Mutating a nanobody against a bacterial sulfur carrier protein

The target was the bacterial molybdopterin synthase sulfur carrier subunit.

Target sequence: MTLAMLYFAWVRETIGTGAETVDPPVDVATVAQLIDWLSDRSPAHAEALADRGRLRAAVDQRFVPLDATIDGAREVAIFPPVTGG

Starting nanobody, numbered sequentially rather than by an antibody scheme: QVQLQESGGGLVQAGGSLRLSCTTSGFTSSIKGISWFRQAPGEEREFVGAIERSDGSTDYADSVKGRFTISRDNAKNTFYLQMNSLKTEDTAVYYCAAAVLLFLPPDDPDYYIYWGQGTQVTVSS

The predicted pose of the binder on its target:
């Protein structure tokens, strides 16, 4: 499936881009599985995505837990927990 | 997938007014709002203000509150920054940035990936 990835804050800086298009295989069905699959793309992806506790996700602009499905999704965002100011 | 282009910058005397435009194109349905930032030489980008696309709610930095107004024209996919009572301290490159996730903090440039190229505003004394 074709999926638009968005990355923010230190996730973006570590990966080196804020957006990319990926085509994960059909057995990648959740955000957590997507993170695992993305971690193999490069050393930068592996570094940025290593610690799930430091990551949050949105699927099609909805904030979701990492076990949420990505079936039928067009866009997934990965970012650190939002801290007040 | 989202493109932004600022326009309307220029040279203006202190006390004057200027209106900037931010025209959006591409996948504009993903845009939930627009934020304006500015950057003076040697400084980091400073939040100016933000507008939500859906209800027109605005928020402004204290330094511009009462002088600057953000508005939108959804039919033209365009957002405006009206700057009144300009001061020399307002001299900067002004950027618009698209907010795609409203629960992210609007005043933090780290949470924006789609930016315009910037337009120079110079306020002379």
């Amino acid at each position: 499936m074709t999926l638009a990835m968005l990355y923010f804050a230190w996730v973006r800086e570590t990966i080196g881009t804020g957006a990319e298009t990926v085509d994960p295989p059909v057995d990648v069905a959740t955000v957590a599985q997507l993170i695992d699959w993305l971690s193999d793309r490069s050393p930068a992806h592996a570094e940025a995505l290593a610690d799930r506790g430091r990551l949050r996700a949105a699927v099609d602009q909805r904030f979701v837990p990492l076990d949420a499905t990505i079936d039928g999704a067009r866009e997934v965002a990965i970012f650190p927990p939002v801290t007040g100011g | 997938q989202v493109q932004l282009q600022e326009s309307g910058g220029g040279l203006v005397q202190a006390g004057g007014s200027l209106r900037l435009s931010c025209t959006t194109s591409g996948f504009t349905s993903s845009i939930k709002g627009i934020s304006w930032f500015r950057q003076a030489p040697g400084e980091e980008r400073e939040f100016v203000g933000a507008i939500e696309r859906s209800d027109g709610s605005t928020d402004y930095a204290d330094s511009v509150k009462g002088r600057f107004t953000i508005s939108r024209d959804n039919a033209k996919n365009t957002f405006y920054l009206q700057m009144n009572s300009l001061k020399t301290e307002d001299t900067a490159v002004y950027y618009c940035a698209a907010a795609v996730l409203l629960f992210l903090p609007p005043d933090d440039p780290d949470y924006y990936i789609y930016w315009g190229q910037g337009t120079q505003v110079t306020v002379s004394s």

All structures were predicted, and every effect described here was computed from a modelled interface rather than measured.

Trial 1 made L104N and D110N in the CDR3 loop of the starting nanobody, the first template, and was computed to be strongly unfavorable. L104 had rested against target F8 and F79, while D110 had formed a backbone hydrogen bond with target A9 and a salt bridge with target R12. The variant could not be placed reliably. Either a polar amide beside aromatic rings or the lost charge could have been responsible.

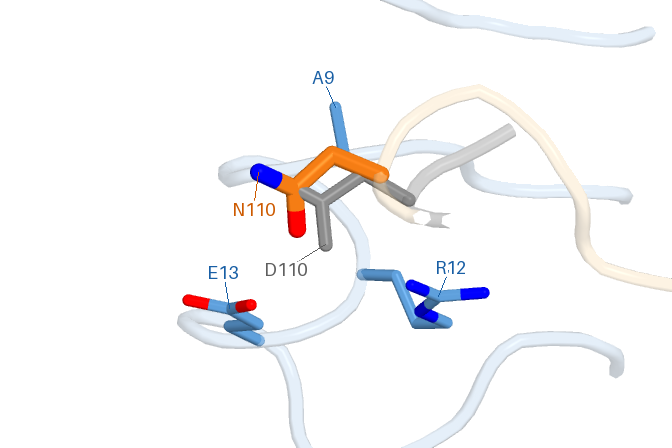
D110N beside target A9, R12 and E13, with the old side chain in gray, the new one in orange and target residues in blue. Only one of the repeated predictions is pictured each time, with dashes for its possible hydrogen bonds; the text goes by what most predictions agree on, which may be fewer bonds.

Trial 2 combined F27L and L104I, a pair computed to be highly unfavorable. F27, in CDR1, had only grazed target R74, and the variant had no dependable binding mode. Isoleucine branches closer to the backbone than leucine and may have fitted target F8 and F79 less well, although its effect was not isolated.

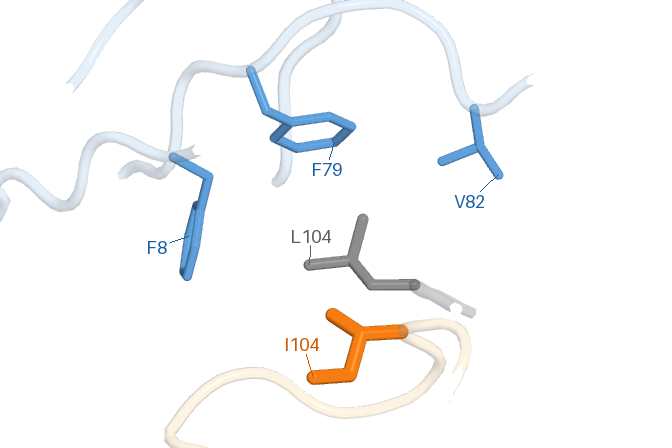
L104I with target F8, F79 and V82.

In trial 3, Y114V was computed to be unfavorable. This CDR3 tyrosine had merely brushed target L6, yet with valine the nanobody's placement became uncertain. So light a contact did not explain the result.

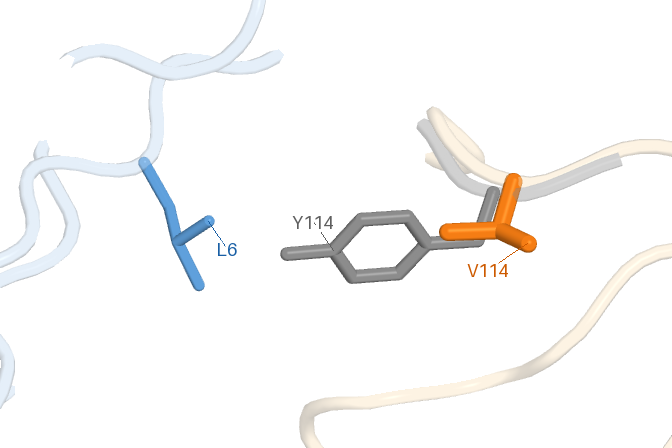
Y114V next to target L6.

P105A, in trial 4, was computed to be very unfavorable. The proline had lain against target V82, and no reliable complex emerged with alanine. Because proline also restricts the backbone, its replacement may have both removed a nonpolar contact and loosened CDR3.

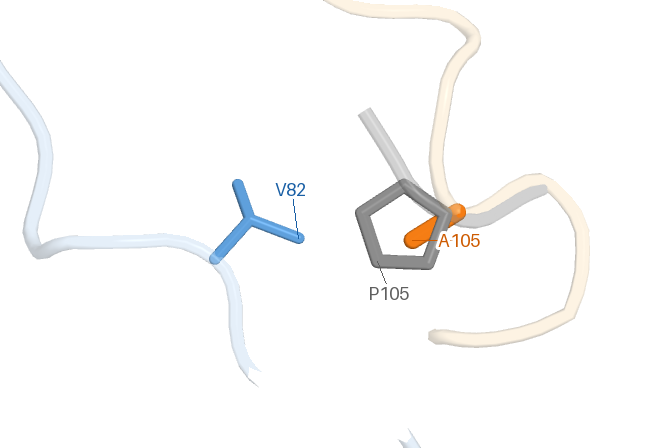
P105A near target V82, with the variant overlaid on the template's pose.

Trial 5 introduced Y111R, and the computed effect was strongly unfavorable. The tyrosine had packed against target F8 and A9. The variant's position was unresolved, but a flexible, charged side chain was plausibly a poor substitute for a ring on this nonpolar patch.

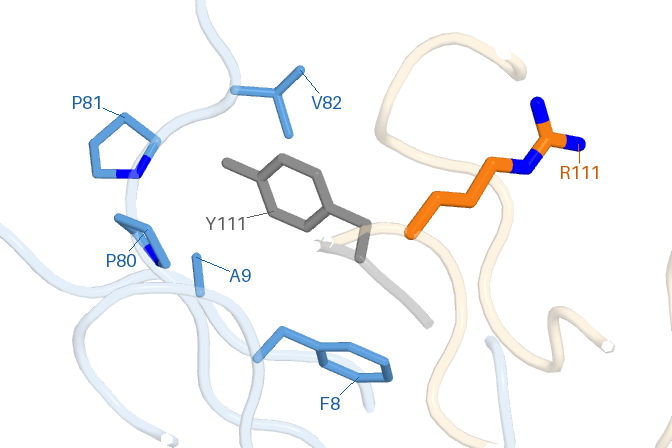
Y111R overlaid on the template's pose, with target F8, A9, P80, P81 and V82.

Trial 6 paired K32T with L104W and was computed to be highly unfavorable. K32, in CDR1, had hydrogen-bonded to target Q61, and L104 had sat against target F8 and F79. Threonine may have been too short or tryptophan too bulky, but with two mutations and no trustworthy structure, neither could be singled out.

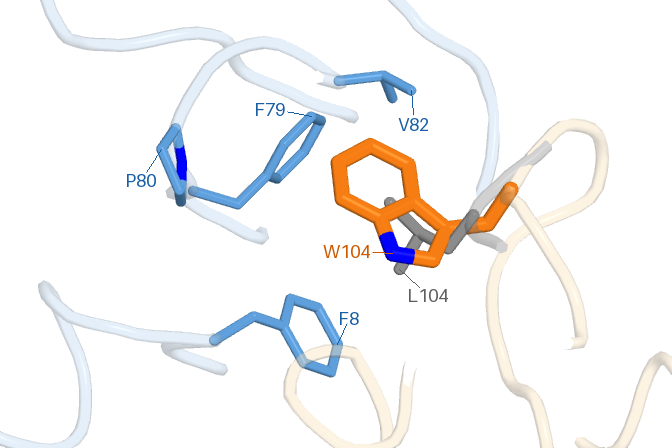
L104W with target F8, F79, P80 and V82.

In trial 7, A99I and D107R together were computed to be strongly favorable. Neither CDR3 position kept a consistent contact with the target before or after, so direct contacts did not explain the gain. An effect on loop shape or overall charge was possible, and it could have come from either mutation. Both were carried forward in a new template.

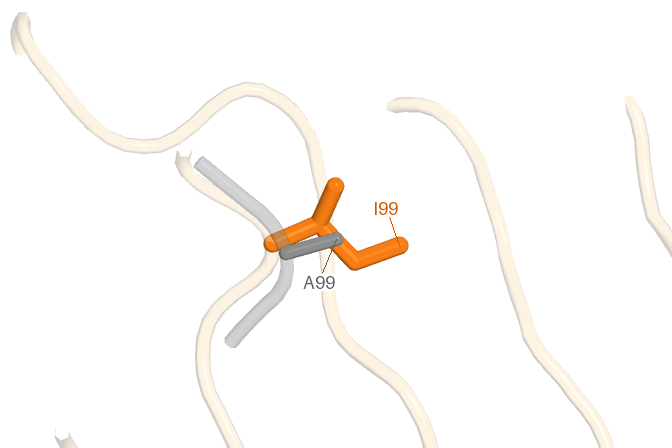
A99I, with no target residue close enough to be drawn.

Trial 8 made S30R in CDR1, which was computed to be essentially neutral. Arginine kept the serine's backbone hydrogen bond to target Q61 and added packing and a salt bridge with target E75, while binder Y111 gained contact with target P80 and V82. However, the arginine also approached the positive charge of target R74, which may have offset these additions. The template kept serine.

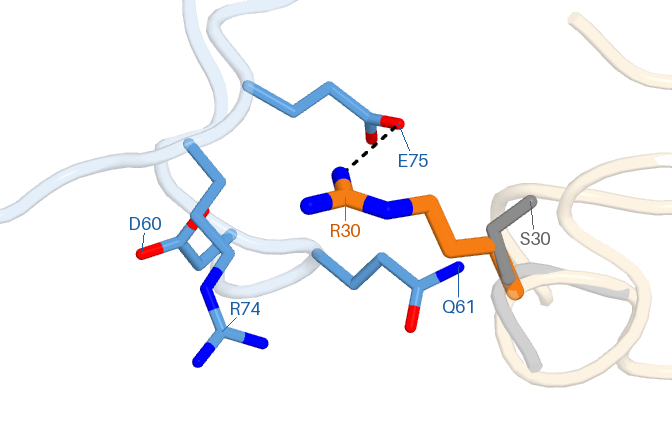
S30R among target D60, Q61, R74 and E75.

Y111W, the mutation in trial 9, was computed to be favorable. Tryptophan retained the tyrosine's contacts with target F8 and A9 and extended to F79, P80 and V82. Its larger ring system probably covered this nonpolar surface more fully, a reading consistent with the poor showing of arginine. W111 entered the template.

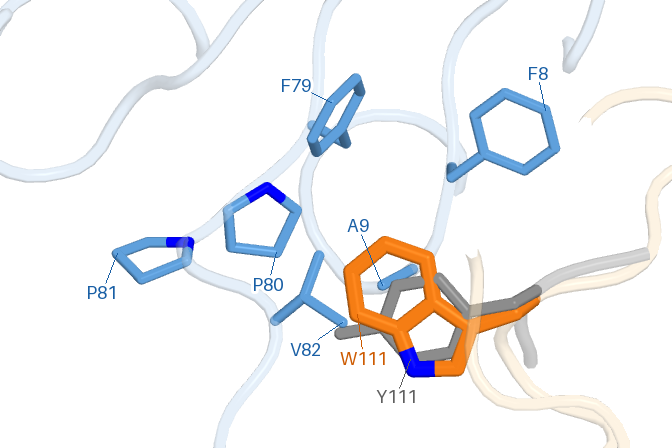
Y111W against target F8, A9, F79, P80, P81 and V82.

Trial 10 combined P105V and W111M, with a computed effect that was very unfavorable. Both original residues had touched target V82, and the tryptophan had spanned the patch around it. The variant could not be positioned with confidence. Both replacements were hydrophobic, suggesting that ring shape or rigidity mattered at one or both sites.

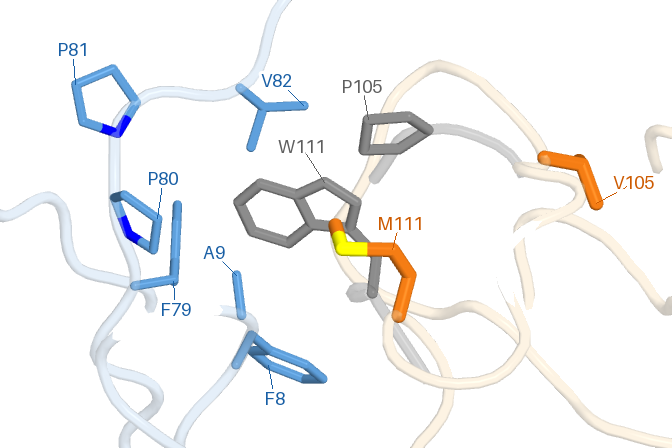
W111M and P105V with target F8, A9, F79, P80, P81 and V82.

In trial 11, D110Y was computed to be favorable. Aspartate had made a salt bridge with target R12 but had also sat near the like charge of target E13. Tyrosine gave up that bridge and the backbone hydrogen bond with target A9, while keeping the packing on A9 and the backbone hydrogen bond to R12. It also lay against target E13 and hydrogen-bonded to both E13 and the backbone of target W10. Elsewhere, binder I113 gained contact with target R12, and binder Y114 with target A19. A neutral ring with a polar tip apparently suited this helical stretch better than a short acid, and Y110 joined the template.

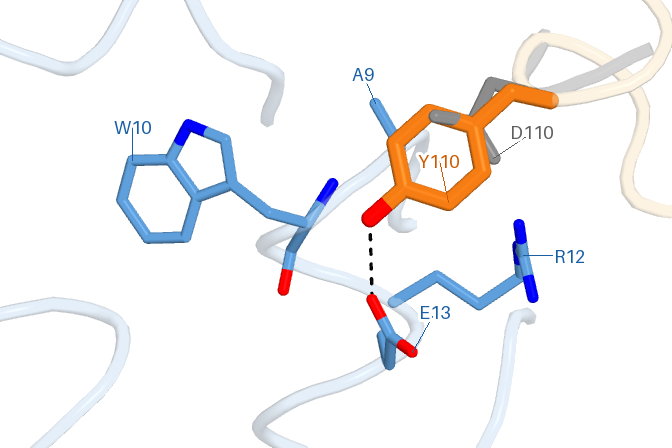
D110Y beside target A9, W10, R12 and E13.

Trial 12 made Y110E and was computed to be unfavorable. Glutamate restored the backbone hydrogen bond with target A9 but lost the contacts with target W10 and E13 and formed no salt bridge. Binder I113 no longer touched target R12, although binder Y112 regained a backbone hydrogen bond to it. A longer acid seemed unable to replace the ring and its hydroxyl.

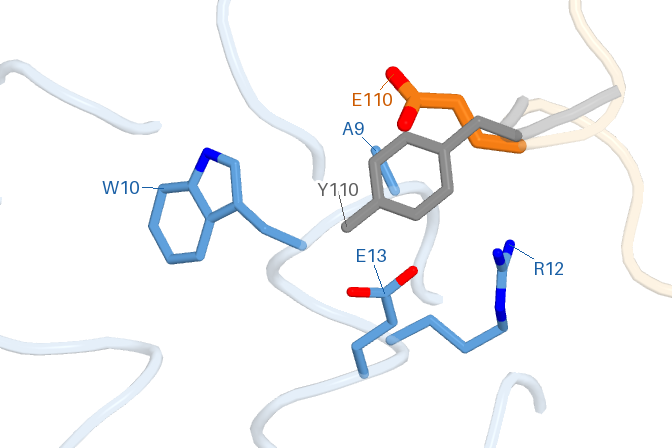
Y110E with target A9, W10, R12 and E13.

V100Y and L104Q, made together in trial 13, were computed to be strongly unfavorable. Valine had contacted target F8 and Q61; tyrosine also reached target L6 and E75, hydrogen-bonding to the latter. Glutamine, however, only skimmed target F8, where leucine had packed against both F8 and F79. Binder L101, F103 and Y110 lost their respective contacts with target Q61, A58 and W10. Disrupted hydrophobic packing was a likely cause, although either mutation could have contributed.

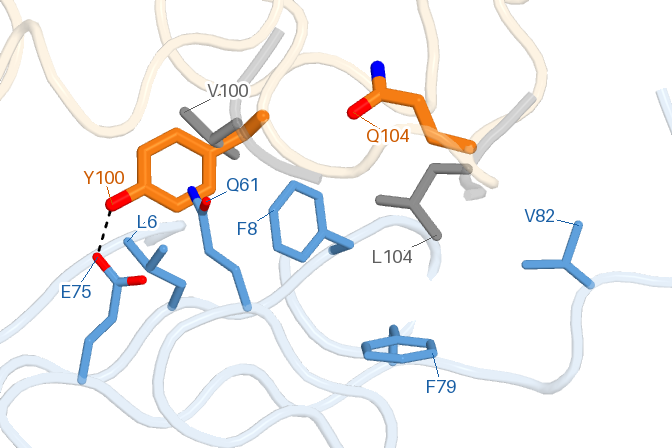
V100Y and L104Q with target L6, F8, Q61, E75, F79 and V82.

Trial 14 introduced I113Q, which was computed to be highly unfavorable. Isoleucine had touched target L6, F8, R12 and G18, whereas glutamine kept only F8 and G18. A backbone hydrogen bond gained between binder Y112 and target R12 did not compensate. The site appeared to need a nonpolar side chain able to meet both L6 and R12.

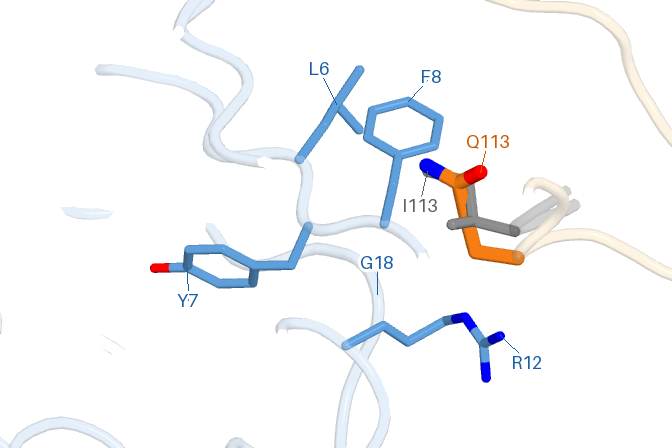
I113Q among target L6, Y7, F8, R12 and G18.

In trial 15, V100N was computed to make little difference. Asparagine preserved the backbone hydrogen bond to target Q61 and leaned on target L6 instead of F8. The valine side chain therefore seemed dispensable, though this said little about room for the tyrosine of trial 13. The template retained valine.

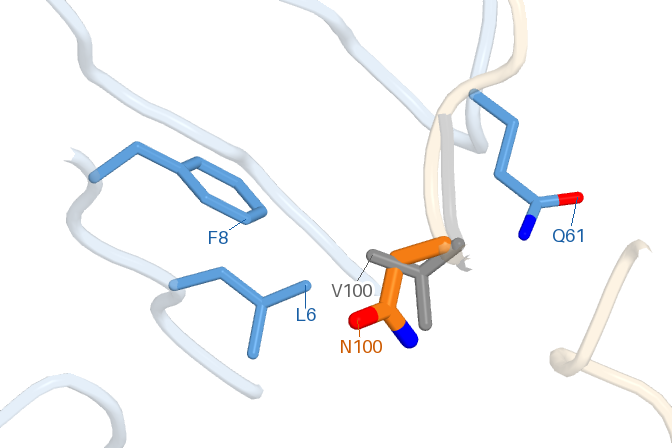
V100N near target L6, F8 and Q61.

Trial 16 paired K32Y with Y110D, and the computed effect was unfavorable. Y32 still touched target Q61 but lacked the lysine's hydrogen bond. D110 recovered its salt bridge with target R12 and backbone hydrogen bond with target A9, but gave up the tyrosine's contacts with target W10 and E13. Binder I113 again parted from target R12. The result agreed with trials 11 and 12, leaving the contribution of K32Y unknown.

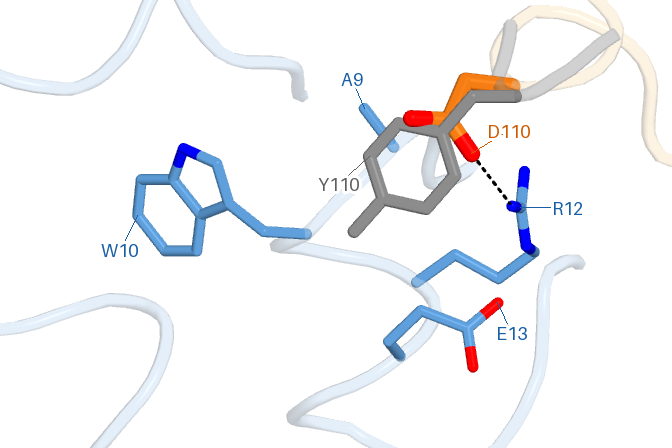
Y110D beside target A9, W10, R12 and E13.

The best design overall was the template from trial 11, carrying A99I, D107R, D110Y and Y111W. Together these mutations were computed to be strongly favorable relative to the start, and the interface was predicted with confidence.

Final sequence: QVQLQESGGGLVQAGGSLRLSCTTSGFTSSIKGISWFRQAPGEEREFVGAIERSDGSTDYADSVKGRFTISRDNAKNTFYLQMNSLKTEDTAVYYCAAIVLLFLPPRDPYWYIYWGQGTQVTVSS

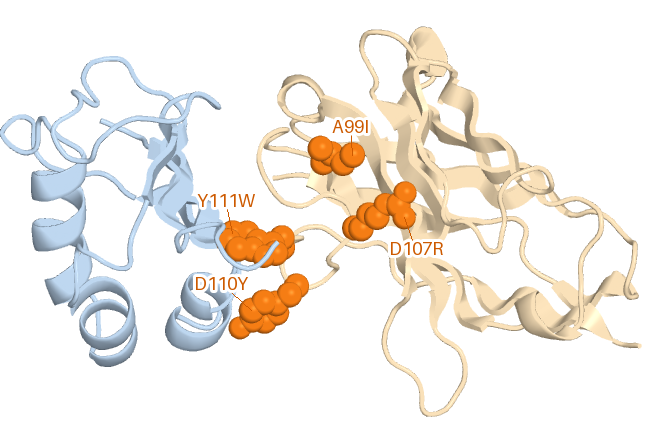
The whole final complex, with the target in pale blue, the binder in pale orange and the side chains that differ from the start as orange spheres.

The predictions favored a binder whose CDR3 covered the nonpolar surface around target F8, F79 and V82. Single mutations supported a large aromatic residue at binder position 111, with tryptophan the best tried, along with proline at 105, hydrophobic isoleucine at 113 and tyrosine at 114. At 110, a tyrosine reaching target W10 and E13 was preferred to either acid. Binder L101, F103 and L104 completed the hydrophobic face, while K32 and the backbones of S30 and V100 hydrogen-bonded to target Q61. Binder I99 and R107 were favored as a pair despite lacking steady contacts.

The predictions argued against arginine at 111, a polar amide at 113 and smaller residues at 105 or 114. Every variant that replaced L104 also fared much worse, although each carried a second mutation. A salt bridge with a like charge close by, as at binder positions 30 and 110, offered no predicted advantage over a suitable neutral side chain.